Substitutions in an antibody Fv against a DJ-1/PfpI domain-containing protein

The target was a DJ-1/PfpI domain-containing protein from Bacteroidota: MSDYDAVFIPGGAWYPDNLRYDKDVIKFIRDFNQSGKLIAAICHAPVVLASADILKGRKLTGYWNIQVDLKNAGATVLEQPVVTDGNLITSRHPIDVADFSRAVEGRLRKK

The starting Fv, numbered sequentially along each chain, was: VH: EVQLVESGGGLVQPGGSLRLSCAASGFTFSSHAMTWVRQAPGKGLEWIGYIFVEYGKSYYASWAKSRSTISRDTSKNTVYLQMGSLRAEDMAVYYCARLSGENLFVIDAWGQGTTVTVSS VL: AIRMTQSPSSFSASTGDRVTITCQASESVLFIESWYQQKPGKAPKLLIYYASNRASGVPSRFSGSGSGTDFTLTISSLQPEDFATYYCAQVDFSRDGEEVFGGGTKVEIK

Predicted structure:
Amino acid sequence: MSDYDAVFIPGGAWYPDNLRYDKDVIKFIRDFNQSGKLIAAICHAPVVLASADILKGRKLTGYWNIQVDLKNAGATVLEQPVVTDGNLITSRHPIDVADFSRAVEGRLRKK
Amino acid sequence: EVQLVESGGGLVQPGGSLRLSCAASGFTFSSHAMTWVRQAPGKGLEWIGYIFVEYGKSYYASWAKSRSTISRDTSKNTVYLQMGSLRAEDMAVYYCARLSGENLFVIDAWGQGTTVTVSS
Amino acid sequence: AIRMTQSPSSFSASTGDRVTITCQASESVLFIESWYQQKPGKAPKLLIYYASNRASGVPSRFSGSGSGTDFTLTISSLQPEDFATYYCAQVDFSRDGEEVFGGGTKVEIK
Repeated sequence: MSDYDAVFIPGGAWYPDNLRYDKDVIKFIRDFNQSGKLIAAICHAPVVLASADILKGRKLTGYWNIQVDLKNAGATVLEQPVVTDGNLITSRHPIDVADFSRAVEGRLRKK
Repeated sequence: EVQLVESGGGLVQPGGSLRLSCAASGFTFSSHAMTWVRQAPGKGLEWIGYIFVEYGKSYYASWAKSRSTISRDTSKNTVYLQMGSLRAEDMAVYYCARLSGENLFVIDAWGQGTTVTVSS
Repeated sequence: AIRMTQSPSSFSASTGDRVTITCQASESVLFIESWYQQKPGKAPKLLIYYASNRASGVPSRFSGSGSGTDFTLTISSLQPEDFATYYCAQVDFSRDGEEVFGGGTKVEIK
């Protein structure tokens, strides 16, 4: 935990779906969220956060195809390039990488 | 079969410019981002920038922003790199490469490179 | 910005040896780290993506792992065709997804 400044979860339909089944990954995400350190997820990656059961009452975004799943997991889903909610930064698609990058840089600089 | 073929290398003078092309085939060009990476003689790899082909939006390394332009022509399945104000340290092999459409931000195919020599 | 420190810079090994190359990132990234192989006079080739996944066609003797800021590429039994330079890479999301490469590790077969 002390060796990590942030966790970045990459997107794509296949990779996040495999990660969300891995109990060790899910436990790590839960513990990392409790520490208050940055969790950043792009594209399909927010489905991992849904499986970690950390989305209730949170604001976020994600790839268009999964937004309904995030809503059903208890999140407030915003249709915008990037959403920041405390330690959670999410983005819809790699085309929005500049907005995502500015938010990530801003959070890491406030350290 | 994925192929990336760079061209436009050669001898340039300091203060001059380069204009490189990368012809892509064997995949759906518009579904990918394309990137340029260079390698000076005996040195490691250095990222220059990338372009999201469908949207034409490009991003650059901080050192490259002021003198580089990455563009594409979707009708020719071709990506371009233009770089001005060349110096000796710009002497390198310039690679065109493809970012994966499924594994985000992963370079999964490389061209063979084109050599730019900057006279001293 | 992320810096990648790769070690060793070069070494010699014998066919059959287990080879480990390390890469240290200045900031932790759990899932976006890659390894590339480059043979002399050739373009780089993807070996490992997302720290531990072998790219298509890569022999099973190649494996990758990561722990915190430390990442390793292991060749379980070195073959003559594995003579090459190996680069690690990470994506810096504070800089628009910039690819950051390690300095490379040259593996020479004795």

All structures and outcomes described here were computed predictions, unverified by measurement.

For the first mutant, heavy L104→F with light S28→R/F93→Y, binding was expected to be weaker than the starting sequence's. Originally, heavy L104 lay against target G11, C43 and P94, light S28 met target Y4 and D5, and light F93 sat against target F8 and F100. The mutant could not be placed reliably, so the cause remained unclear, and the start stayed as the parent sequence.

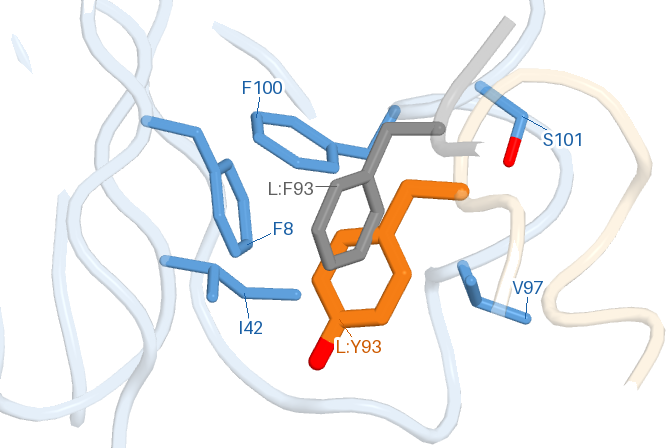
Light F93→Y near target F8 and F100, with the old side chain gray, the new one orange and target residues blue. These views use one predicted model apiece and draw its polar contacts as dashes; the text counts only contacts that most of the models share.

Light F93→L/D96→Y was predicted to weaken the interaction. It removed the aromatic ring beside target F8 and F100, along with an aspartate that hydrogen-bonded to target S101. Either loss could have mattered, but there was no dependable structure to separate them. Neither substitution was kept.

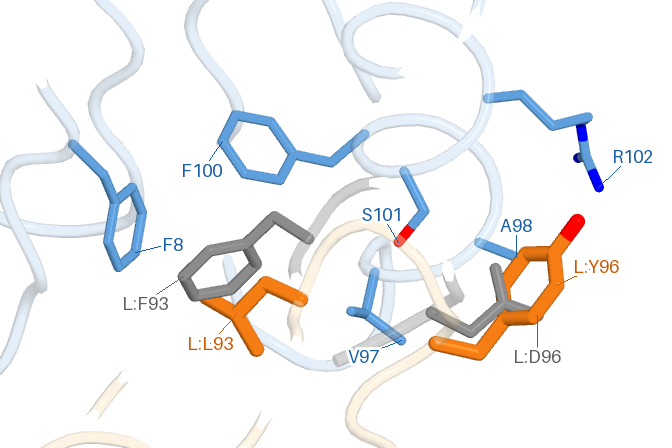
Light F93→L/D96→Y near target F8, F100, S101 and R102.

For heavy E102→I with light V29→F, the predicted binding outlook was positive. Light V29 had only grazed target F8, whereas phenylalanine rested against target A6, F8 and L108, plausibly covering that hydrophobic surface better. Heavy 102 stayed in marginal contact. Elsewhere, light S28 and S94 gained backbone hydrogen bonds, and light D96 formed a salt bridge with target R102. This mutant became the parent sequence.

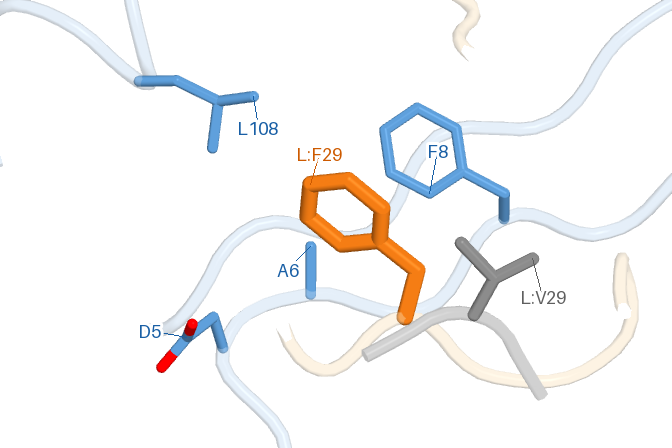
Light V29→F beside target A6, F8 and L108.

The modelled outcome of heavy F105→D with light L30→F was no real change in binding. Heavy 105 gave up its packing against target P94. Light 30 kept target Y4 and F28 but lost target V7 and its backbone hydrogen bonds to target A6 and F8. New contacts from heavy I102 and L104 may have compensated. The parent sequence was retained.

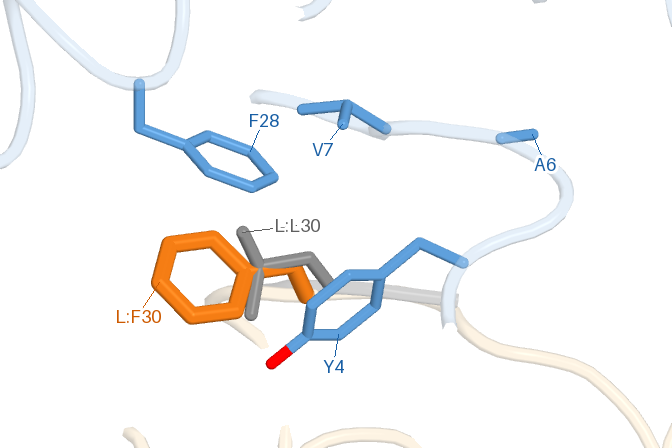
Light L30→F among target Y4, A6, V7 and F28.

The mutant combining heavy F52→H with light F93→Y/S94→H showed greatly reduced predicted binding. In the parent sequence, heavy F52 covered target P94 and I95, light F93 met target F8 and F100, and light S94 engaged target R102 and E105. More polar rings may have suited the hydrophobic sites poorly, though no reliable structure supported this. The mutant was dropped.

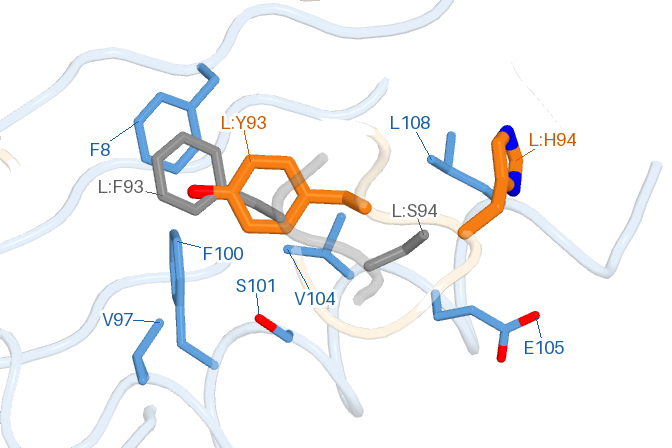
Light F93→Y/S94→H near target F8, F100, S101 and E105.

With heavy G101→D and light F31→Y, binding was expected to be stronger than the parent sequence's. Heavy 101 made no consistent contact before or after, and light 31 kept target V7 while losing target F8. The contacts did not explain the gain. Both substitutions were carried forward.

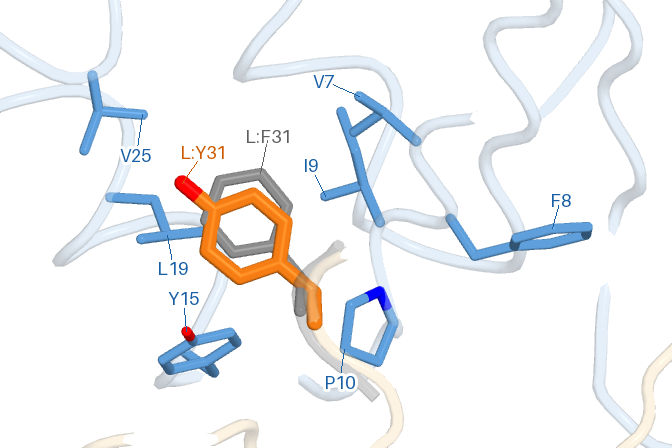
Light F31→Y near target V7, F8, P10 and L19.

Heavy N103→R with light L30→K was predicted to weaken the interaction sharply. Heavy N103 had only brushed target Y15, but light L30 had nestled among target Y4, V7 and F28 while pairing with the backbone of the target strand. A charge would probably be costly in that hydrophobic site, although the mutant's placement was uncertain and the arginine could also have contributed. Neither was kept.

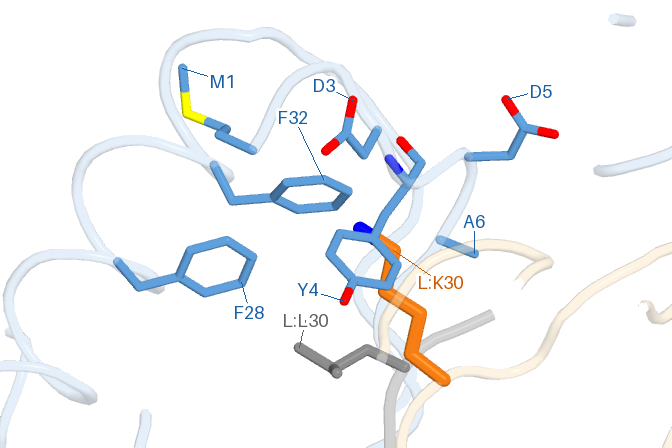
Light L30→K, laid onto the earlier design's pose, near target Y4, A6 and F28.

For heavy N103→G/L104→M, the computed binding outlook was favorable. Glycine replaced a glancing contact at target Y15 with a backbone-to-backbone hydrogen bond to target G11, perhaps because having no side chain let CDR-H3 bend closer. Methionine lay against target W14 and Y15, whereas leucine had faced target G11, G12, C43 and P94. Heavy D101 now hydrogen-bonded to the backbone of target A13, and heavy I102 shifted from target W14 to P94. This became the parent sequence.

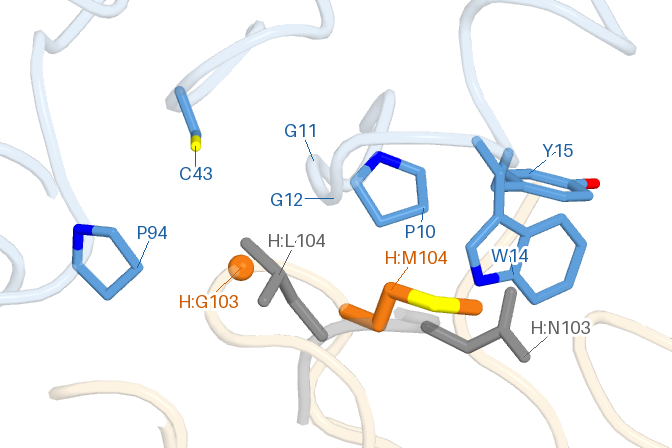
Heavy N103→G/L104→M near target G11, W14, Y15 and P94.

The predicted outcome of heavy Y55→R with light A55→Q/G97→A was a gain in binding. Heavy 55 kept target I95 but lost target H93, light 55 still had no lasting contact, and light 97 still only skimmed target V97 and S101. The benefit may have been indirect, since heavy Y59 picked up target A98 and light Y31 picked up target P10. All three substitutions were kept.

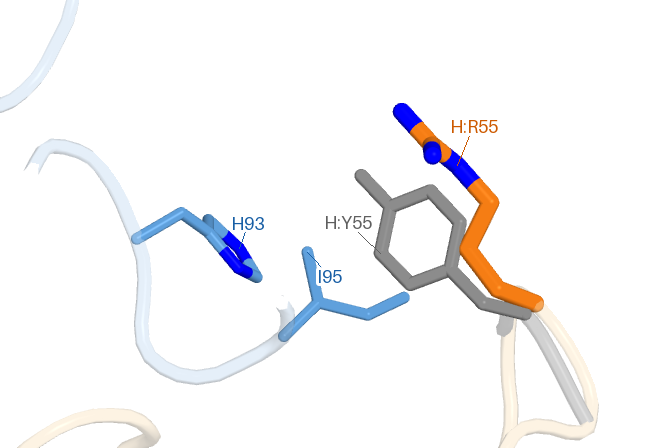
Heavy Y55→R beside target H93 and I95.

The heavy K57→Y/G103→I mutant showed much lower modelled binding. Heavy 57 touched target I95 either way. Isoleucine reached target W14, but the backbone bond to target G11 disappeared, as did the contacts of heavy D101 with target G12 and A13 and of heavy I102 with target P94. Heavy M104 gained packing, yet a branched side chain at heavy 103 seemed to disrupt the loop's fit. The parent sequence stood.

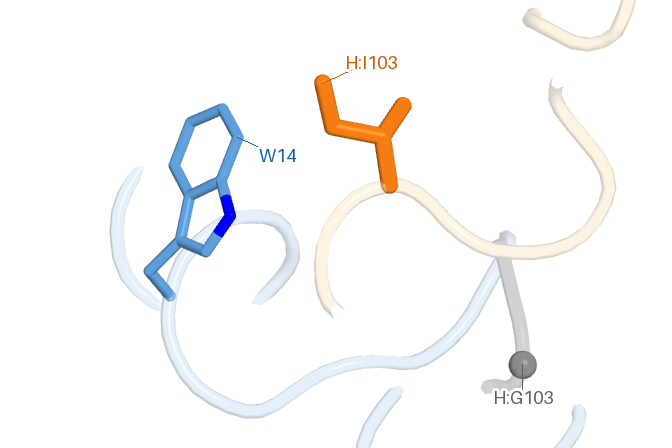
Heavy G103→I beside target W14, with the old binder laid onto the new pose.

For heavy Y50→F with light F29→M/S94→G, binding was expected to be far weaker than the parent sequence's. Heavy 50 lost a faint contact with target V97. Light 29 kept target L108 but let go of target A6 and F8, and light 94 lost its hydrogen bond to target R102. Light S28 also lost its bonds to target D3 and D5, suggesting that CDR-L1 had loosened. These substitutions were discarded.

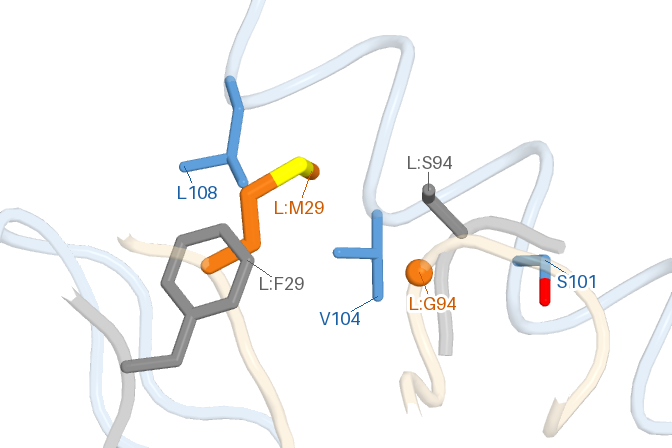
Light F29→M/S94→G near target S101, V104 and L108, with the old binder laid onto the new pose.

Light Y31→F/F93→L was predicted to weaken the interaction greatly. Tyrosine had by now contacted target V7, F8, P10 and L19, whereas phenylalanine scarcely reached target F8. Leucine at light 93 kept target F8 and the backbone bond to target S101 but exchanged target F100 for V97. Light S28 again lost its bonds to target D3 and D5. Either substitution could have unsettled the light chain's fit, and neither was kept.

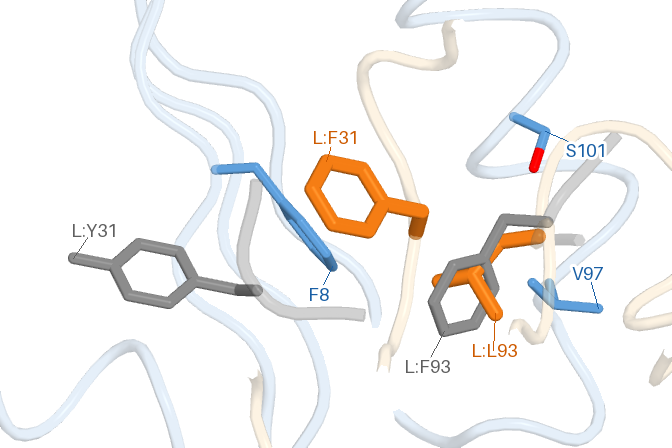
Light Y31→F/F93→L near target F8, V97 and S101, with the old binder laid onto the new pose.

For heavy M104→L/F105→W with light S94→A, the predicted binding outlook was neutral. Leucine kept target W14 and Y15 and added target P10 and G11, while tryptophan extended from target P94 to I42 and V97. Alanine preserved the serine's contacts, and light Y31 lost target P10. The broader heavy-chain packing brought no clear net benefit, and the parent sequence remained.

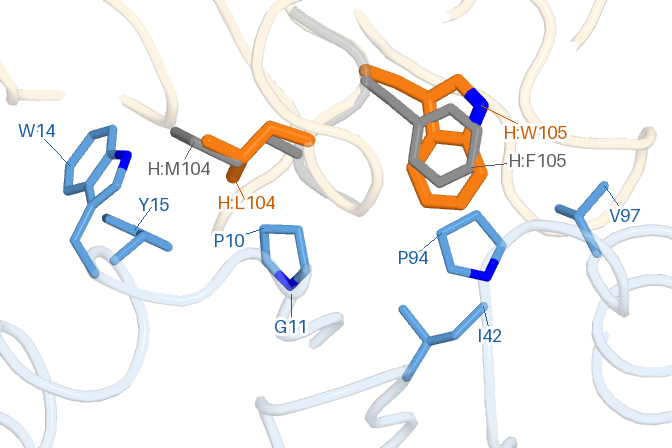
Heavy M104→L/F105→W near target W14, Y15, I42, P94 and V97.

The computed outcome of light F29→W/N53→D was a gain in binding. Tryptophan kept target A6 and F8 and traded target L108 for V7, L38, A40 and V104, apparently filling more of the hydrophobic surface formed by the strands and helix. Aspartate turned a slight contact with target Y15 into a hydrogen bond. Light S28 gained bonds to the backbone of target D5 and A6, although light Y49 lost target W14. Both substitutions were kept, their separate contributions unresolved.

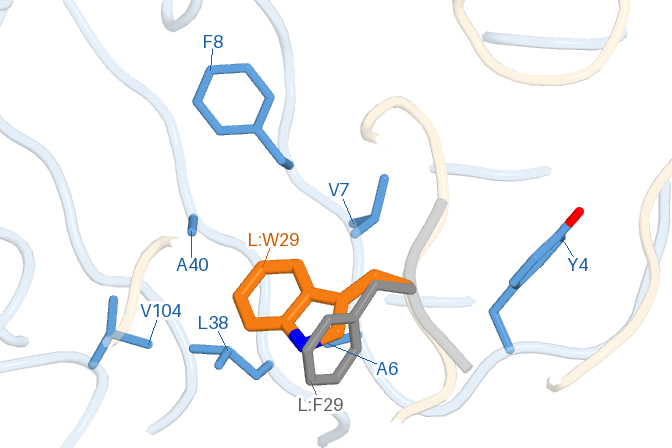
Light F29→W among target A6, F8, L38, A40 and V104.

That mutant was the best overall, with a confidently modelled interface and far better predicted binding than the start. It carried heavy Y55→R/G101→D/E102→I/N103→G/L104→M and light V29→W/F31→Y/N53→D/A55→Q/G97→A.

Its sequence was: VH: EVQLVESGGGLVQPGGSLRLSCAASGFTFSSHAMTWVRQAPGKGLEWIGYIFVERGKSYYASWAKSRSTISRDTSKNTVYLQMGSLRAEDMAVYYCARLSDIGMFVIDAWGQGTTVTVSS VL: AIRMTQSPSSFSASTGDRVTITCQASESWLYIESWYQQKPGKAPKLLIYYASDRQSGVPSRFSGSGSGTDFTLTISSLQPEDFATYYCAQVDFSRDAEEVFGGGTKVEIK

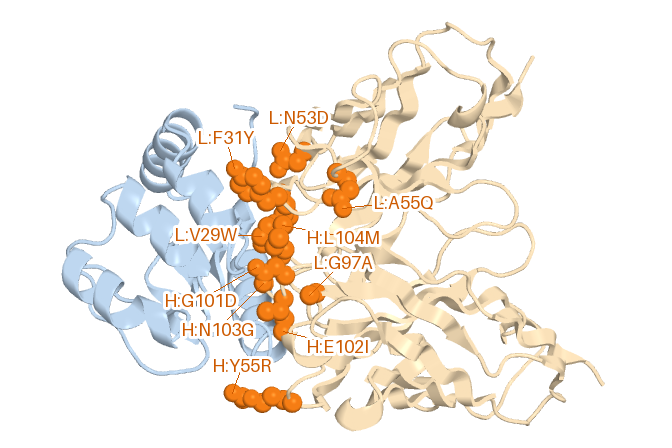
The whole final complex, with the target pale blue, the binder pale orange and side chains that differ from the start as orange spheres.

Because substitutions always came in groups, preferences at single positions were inferences. The predictions favored a CDR-L1 that paired with the backbone of target D5 to F8 and covered the nearby hydrophobic surface, using a large aromatic at light 29, a hydrophobic residue at light 30 and tyrosine at light 31. They also favored phenylalanine at light 93 against target F8 and F100, serine or alanine at light 94, and aspartates at light 53 and 96 facing target Y15 and R102, respectively.

On the heavy chain, the predictions favored D101 and G103 bonding to the backbone of the target's G11 to A13 loop, methionine or leucine at heavy 104 against target W14 and Y15, and heavy F52, Y59 and I102 around target P94 to A98. Heavy 105 appeared tolerant of very different side chains. The changes to avoid, each seen only in mutants with weaker predicted binding, were lysine at light 30, methionine at light 29, tyrosine or leucine at light 93, glycine or histidine at light 94, and a bulky side chain at heavy 103.